# Designing a minibinder for a YozE SAM-like protein

The target is the YozE SAM-like domain-containing protein.

Target sequence: MSNFYPSQFAAAYIQTLPSAKKPDDFNNRSDYWEYMKSRRQLFFNEYIEAIEFADSFGSSLDERDKER

Starting binder: SSIPALVDILFRYLIPAKVQARAILPGGYADPLIEEAEAELLRILDAARPGDDEDDVRGRAHDVFSRLFRAVERRARRRAQ

Here is the predicted structure of the unmutated complex.
């Protein structure tokens, strides 16, 4: 009955986060590389936290997951 | 993380919450429920202060979203009957 999925909630949330800076915004490739590594880790953490937050919205969603 | 960072995250969660609530209960029928949830969430976030327990603030916000989705699902079930 429900069309709610925590992963879809999290994916939509991720799209609200700021766009990446461009390589030209950095003085050198090392700084850009470290920025991108940190950004990937941040997005992964934000995605997982959003899934965990959304996972228990409403008892009917939890009941549907249990019946699988 | 910090209270200001948490407040920003929870405020941004409204975006996917509105999308999903409208998908469950279309035709504009979710909008009054969304408006109520938004008002509740903003009151919680406006009251939050540095030093507050982050888990408590997160839990209060979670209750708002949970009530919203229970309400939209209840109305969607009635329309399907």
């Amino acid at each position: 009955m429900s069309n709610f999925y925590p992963s879809q909630f999290a994916a939509a949330y991720i799209q609200t986060l700021p766009s990446a800076k461009k390589p030209d915004d950095f003085n050198n490739r090392s700084d850009y590389w470290e920025y991108m590594k940190s950004r990937r880790q941040l997005f992964f953490n934000e995605y997982i936290e959003a899934i965990e937050f959304a996972d228990s919205f409403g008892s009917s969603l939890d009941e549907r997951d249990k019946e699988r | 993380s910090s209270i200001p960072a948490l407040v920003d995250i929870l405020f941004r969660y409204l975006i996917p919450a509105k999308v999903q609530a409208r998908a469950i209960l279309p035709g504009g029928y979710a909008d009054p429920l969304i408006e109520e949830a938004e008002a509740e969430l903003l009151r919680i976030l406006d009251a939050a202060r540095p030093g507050d327990d982050e888990d408590d603030v997160r839990g209060r916000a979670h209750d708002v979203f949970s009530r919203l989705f229970r309400a939209v699902e209840r109305r969607a079930r009635r329309r399907a009957q």

All structures and binding outcomes here are computed predictions, not measurements.

## Trial 1

Computationally, a binder carrying I to Q at position 15, H to Y at position 62 and S to I at position 66 binds far less well than the starting design, which remains the incumbent.

In the incumbent, I15 on helix 1 touches target T16. On helix 3, binder H62 nestles against target F53, S56 and F57, hydrogen bonding to S56 and the F53 backbone, while binder S66 only grazes that patch. The variant has no reliable pose, and the blame cannot be divided among its edits.

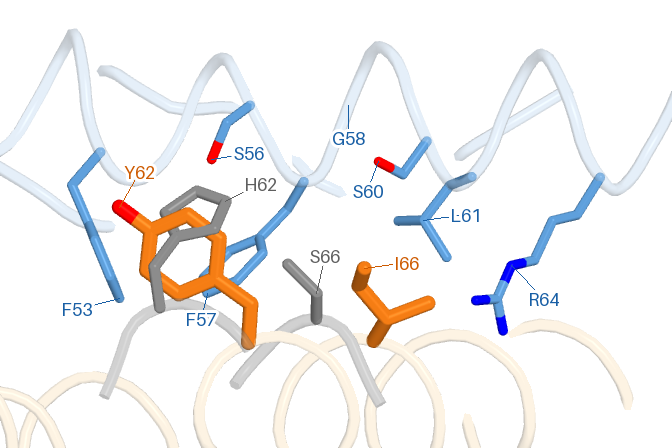
H to Y at position 62 and S to I at position 66, with old side chains gray, new ones orange, and target residues including F53, S56 and F57 blue. Throughout, dashed lines are the polar contacts of just the one model drawn; a bond that most other predictions lack is treated as absent in the text.

## Trial 2

The model suggests that combining R to G at position 12, Y to I at position 13 and F to Y at position 65 greatly diminishes binding.

Binder R12 normally hydrogen bonds to the backbone of target T16. Binder Y13 lies against target F9, Y13, A50 and F53, and binder F65 meets target F53 and F57. Disturbing so much aromatic packing is a plausible cause, though the variant's placement is uncertain.

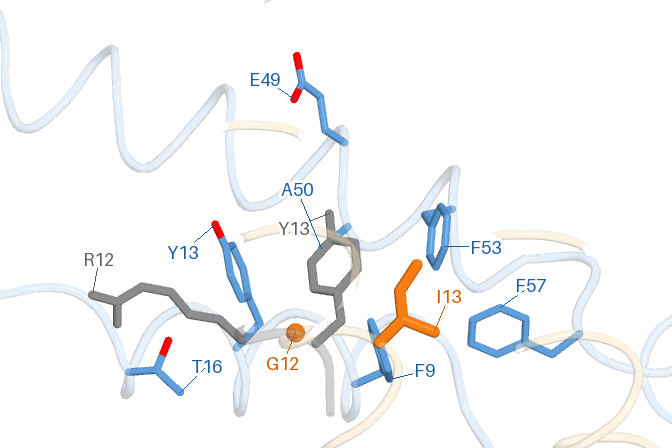
Y to I at position 13 and R to G at position 12, overlaid on the incumbent's pose near target F9, Y13, T16 and F53.

## Trial 3

The edits are Y to W at position 13, Q to K at position 20 and E to I at position 73. The predicted verdict: strongly destabilizing for binding.

Besides enlarging the ring at 13, they replace binder Q20, which touches target F4, and binder E73, which hydrogen bonds to target S2. No dependable pose shows which edit matters.

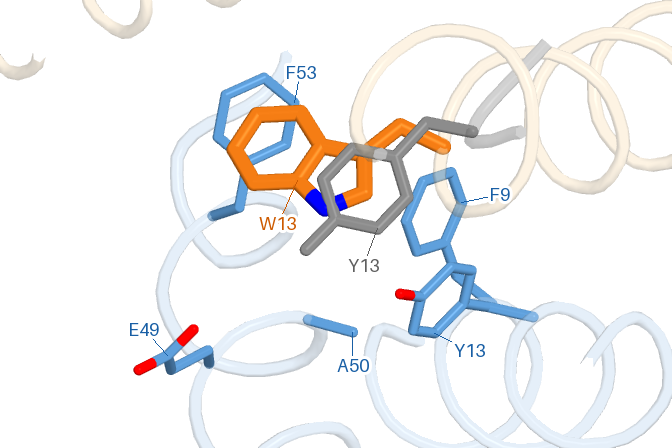
Y to W at position 13, overlaid on the incumbent's pose among target F9, Y13, A50 and F53.

## Trial 4

With I to F at position 9, computed binding compares unfavorably with the incumbent's.

The isoleucine rests on target Y13, whereas phenylalanine finds no lasting contact. A bigger hydrophobic side chain does not automatically pack better, even beside an aromatic partner.

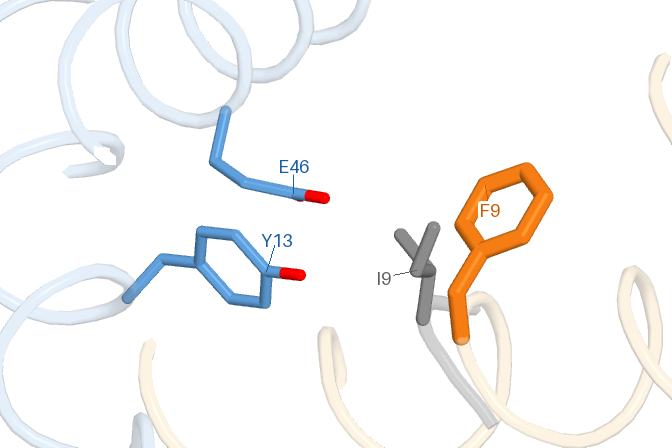
I to F at position 9, beside target Y13 and E46.

## Trial 5

According to the model, E to V at position 54 likely leaves binding about the same.

Neither side chain at this helix 3 position holds a contact with the target, which probably explains the indifference. The edit is not kept.

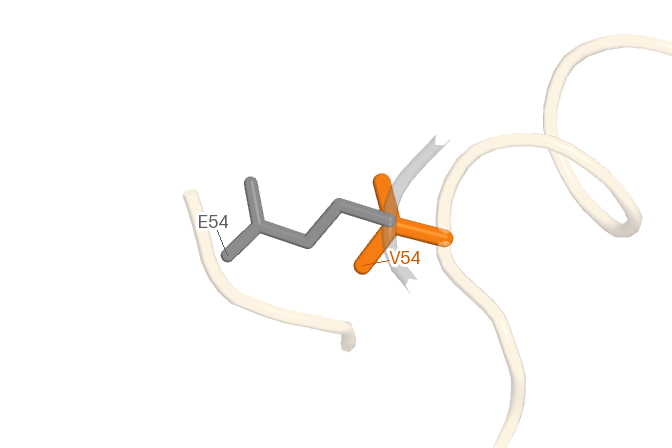
E to V at position 54, with no target residue near enough to draw.

## Trial 6

For H to F at position 62, the predicted effect on binding is destabilizing.

Phenylalanine keeps a flat ring but lacks the nitrogens that let histidine hydrogen bond to target S56 and the F53 backbone. Losing those bonds may be the cost, although the model cannot place this variant reliably.

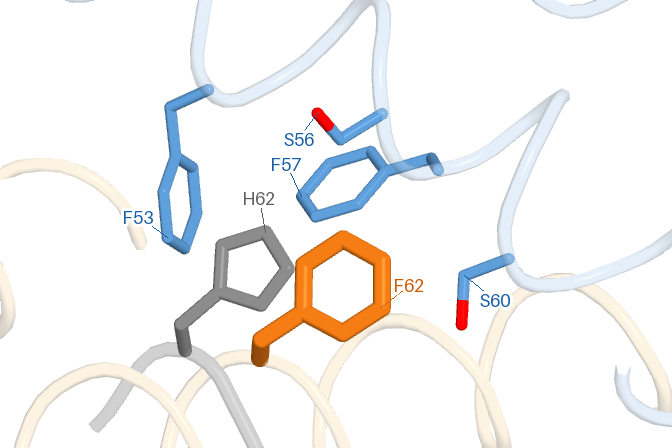
H to F at position 62, near target F53, S56 and F57.

## Trial 7

A binder with Y to T at position 13, F to H at position 65 and E to Y at position 73 falls far behind the incumbent in computed binding.

No trustworthy pose emerges. The edits at 13 and 65 put smaller, polar groups where large rings meet target F53 and its neighbors, which could weaken hydrophobic packing. The edit at 73 may also contribute.

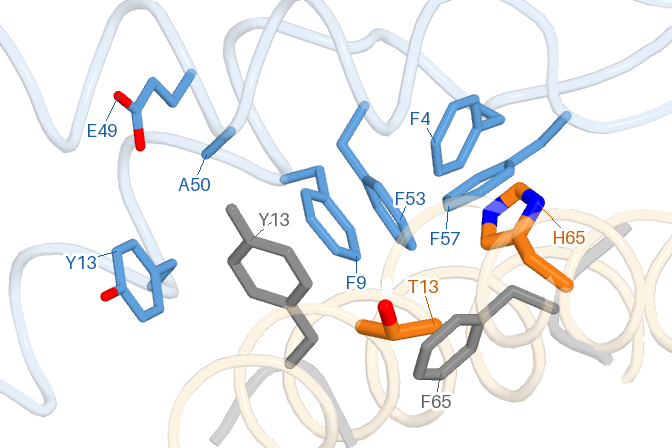
Y to T at position 13 and F to H at position 65, overlaid on the incumbent's pose near target F9, F53 and F57.

## Trial 8

Going by the model, P to V at position 16 likely enhances binding, and this variant becomes the incumbent.

Valine touches the same target residues as proline: F9, A12 and Y13. The benefit may lie in helix 1 itself, since valine can donate the backbone hydrogen bond that proline cannot. Nearby, binder R12 gains target L17, binder I15 leaves target T16, and binder Q20 trades contact with target F4 for a hydrogen bond to the backbone of target Q8.

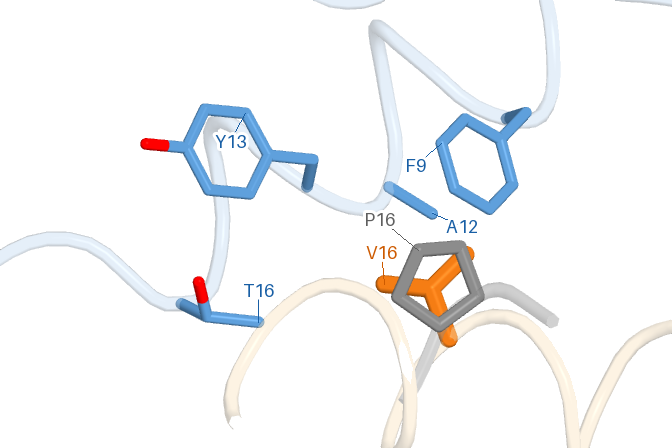
P to V at position 16, with target F9, A12, Y13 and T16.

## Trial 9

This variant combines Y to Q at position 13, A to G at position 17 and R to Y at position 70. The modelled result is a large loss of binding.

In the incumbent, A17 brushes target F9 and binder R70 touches target L61. The new contacts are uncertain, but removing the ring at 13 could cost packing, and glycine tends to loosen helices.

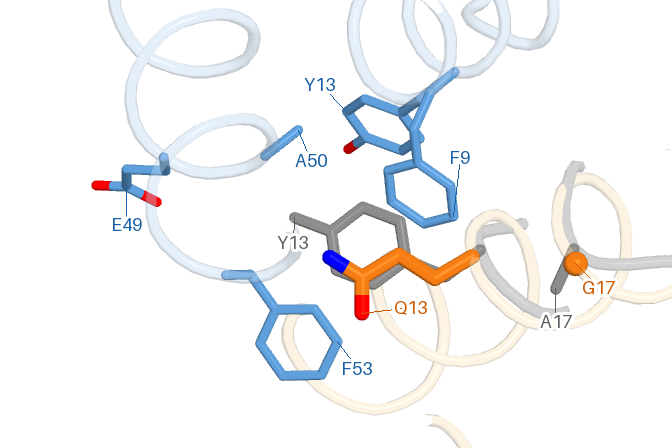
Y to Q at position 13 and A to G at position 17, overlaid on the incumbent's pose near target F9, Y13 and F53.

## Trial 10

Computationally, the binder carrying Q to Y at position 20 binds much less favorably than the incumbent.

Glutamine bonds to the backbone of target Q8 and leans on target F9. Tyrosine packs against target F4, Q8 and F9, hydrogen bonding to Q8 and to the backbone at target N3 and Y5. The Q8 backbone bond disappears, but these otherwise richer contacts do not explain so large a drop.

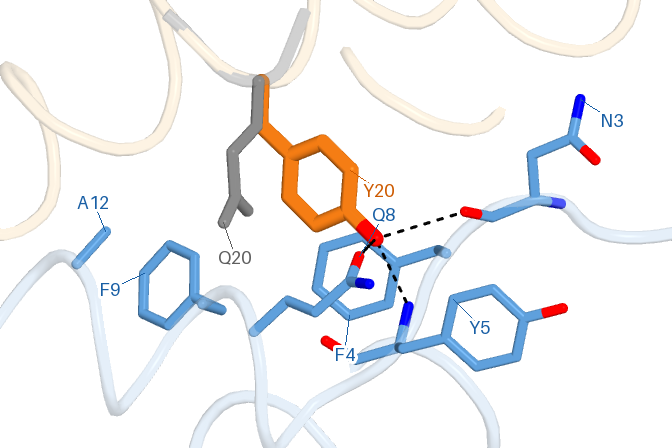
Q to Y at position 20, among target N3, F4, Y5, Q8 and F9.

## Trial 11

The model indicates that Q to V at position 20 likely diminishes binding.

Valine touches target F4 but gives up target F9 and the bond to the Q8 backbone. Tyrosine also loses that bond, hinting that glutamine's particular reach and polar tip suit this spot.

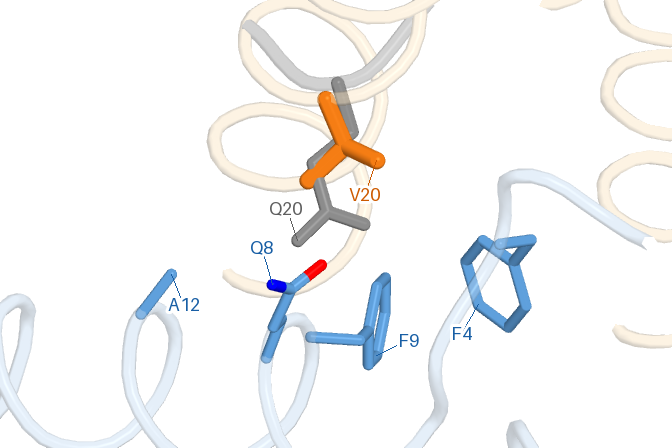
Q to V at position 20, near target F4, Q8 and F9.

## Trial 12

The edit is Y to M at position 13, and the prediction is severely weakened binding.

This isolates the binder tyrosine, which sits among target F9, Y13, A50 and F53. Methionine yields no convincing pose. Hydrophobicity alone seems insufficient, perhaps because a flexible chain cannot match a broad, rigid ring.

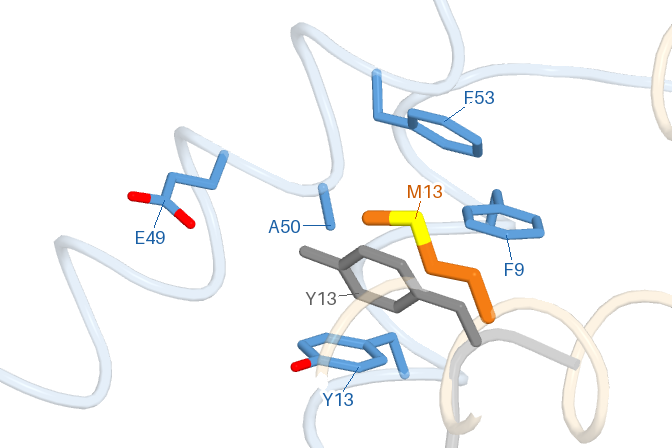
Y to M at position 13, with target F9, Y13, A50 and F53.

## Trial 13

With I to K at position 9, A to Q at position 23 and E to P at position 54, computed binding compares favorably with the incumbent's. All three edits carry forward.

Like isoleucine, binder K9 lies against target Y13, but its charged tip adds salt bridges to target E46 and E49. Positions 23 and 54 have no stable target contact before or after, though binder I24 now reaches target S2. Lysine offers the most direct explanation, but it is not tested alone.

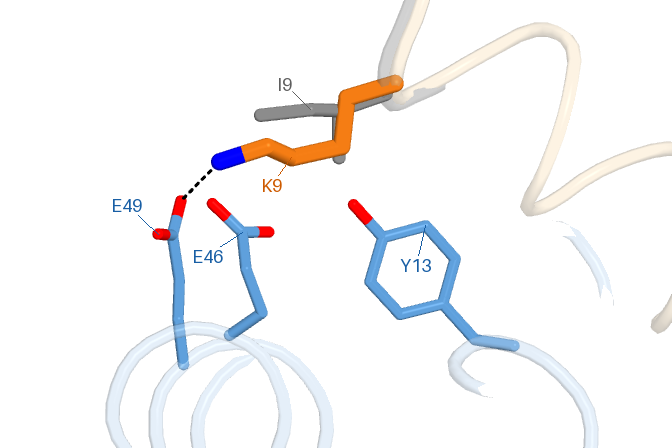
I to K at position 9, beside target Y13, E46 and E49.

## Trial 14

By the model's account, R to F at position 58 likely weakens binding.

Both side chains rest against target F53, so the local contacts do not explain the decline. Farther away, binder I24 loses touch with target S2, possibly reflecting a small shift in the pose.

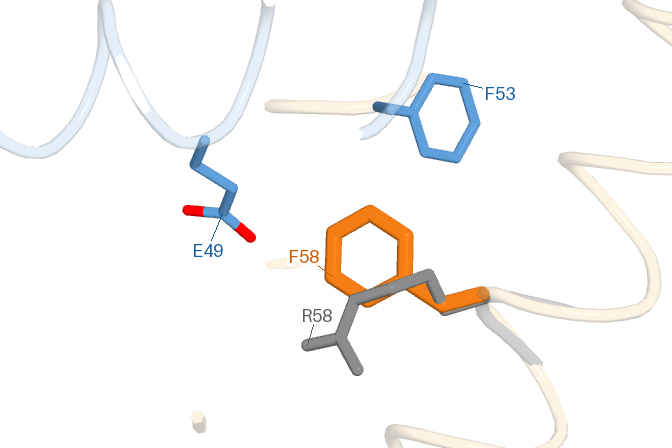
R to F at position 58 near target E49 and F53, with the old binder overlaid on the new pose.

## Trial 15

Here the edits are Y to I at position 13, Q to Y at position 20 and R to L at position 58. The computed verdict: binding is heavily destabilized.

Binder I13 misses target A50, binder Y20 again loses the bond to target Q8's backbone, and binder L58 retains target F53. New contacts elsewhere, such as binder F69 with target F9, apparently do not compensate. The result fits the single edits at 13 and 20.

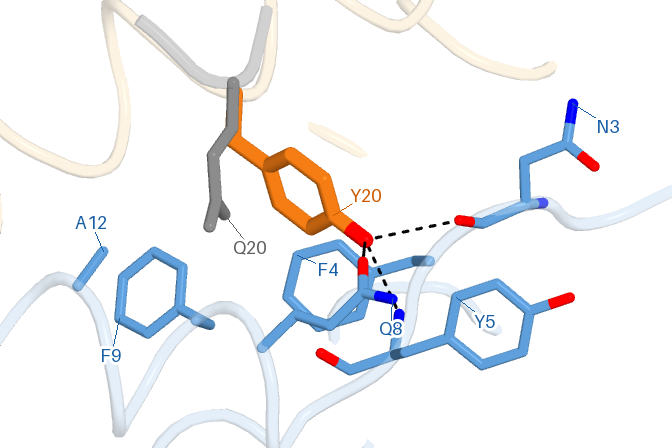
Q to Y at position 20, with target N3, F4, Y5, Q8 and F9.

## Trial 16

A binder carrying K to R at position 9, Y to Q at position 13 and R to S at position 70 is computed to bind far worse than the incumbent.

Binder R9 keeps the salt bridge to target E46 but not to E49. Binder Q13 loses target A50, and position 70 switches from target L61 to G58. Placing a polar amide among aromatic rings is a likely contributor, though the edits cannot be separated.

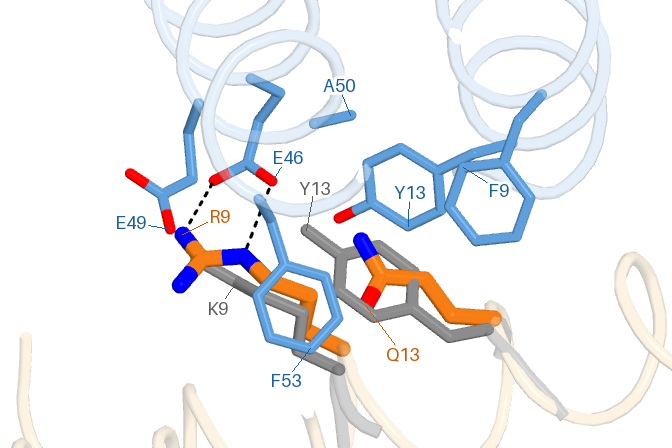
Y to Q at position 13 and K to R at position 9, near target Y13, E46, E49 and A50.

## Trial 17

The model expects Y to K at position 13 to reduce binding sharply.

The variant cannot be positioned with confidence. Like methionine, lysine removes the ring that meets target F9, Y13, A50 and F53, and it adds a charge that is probably costly to bury there.

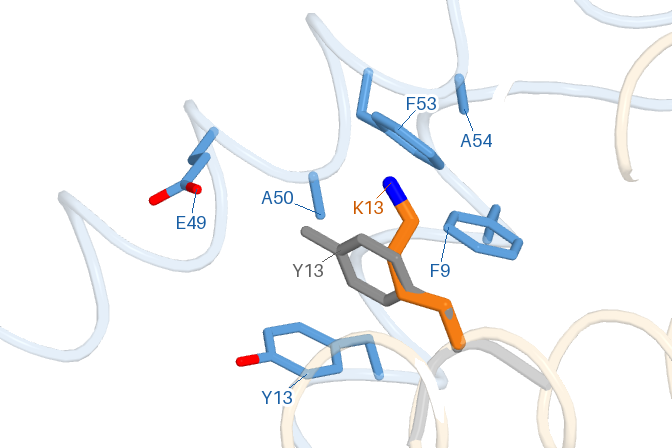
Y to K at position 13, overlaid on the incumbent's pose among target F9, Y13, A50 and F53.

## Trial 18

This variant has F to R at position 11, S to Q at position 66 and E to I at position 73. The predicted effect on binding is stabilizing, and it becomes the incumbent.

Where serine only skims the surface, the longer Q66 hydrogen bonds to target S56 and packs against target F57. Binder I73 makes only glancing contact, giving up glutamate's hydrogen bond to the backbone of target F4. Position 11 has no stable target contact either way, and arginine may suit solvent better. Q66 is a plausible source of the gain, but no variant isolates it.

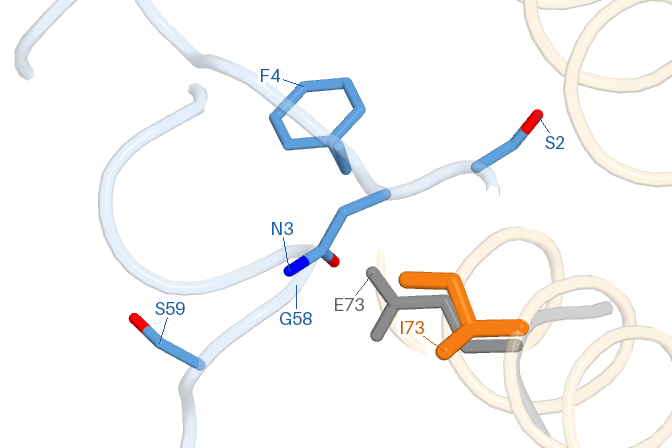
E to I at position 73, near target N3, F4 and G58.

## What this target wants

The best design overall comes from trial 18 and also carries the edits from trials 8 and 13. It has a confidently modelled interface and is predicted to bind far better than the start.

Final binder: SSIPALVDKLRRYLIVAKVQARQILPGGYADPLIEEAEAELLRILDAARPGDDPDDVRGRAHDVFQRLFRAVIRRARRRAQ

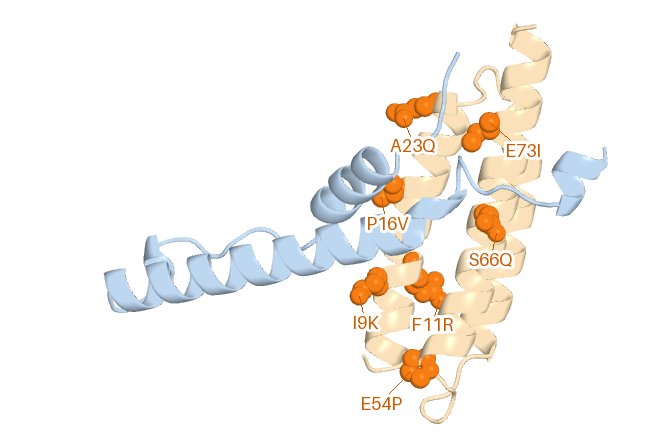
The final complex, with the target pale blue, the binder pale orange and side chains that differ from the start as orange spheres.

The predictions favor a binder that covers the target's aromatic surface of F4, F9, Y13, F53 and F57. On binder helix 1, that means tyrosine at 13, flanked by aliphatic L10 and V16. On helix 3, the rings of F65 and F69 extend the packing, and arginine is preferred to phenylalanine at 58.

Around that core, the favored design uses well-placed polar groups. Binder H62, Q20 and R12 hydrogen bond to the target backbone, and binder Q66 to target S56. Positive charges pair binder K9 with target E46 and E49, and binder R70 with target D65, although the like-charged target R64 is close. Support for K9 and Q66 comes only from combined edits.

The predictions argue against proline at 16, phenylalanine at 9 or 62, and tyrosine or valine at 20. Above all, they favor keeping binder Y13: every variant that replaces it, alone or alongside other edits, is predicted to bind far worse.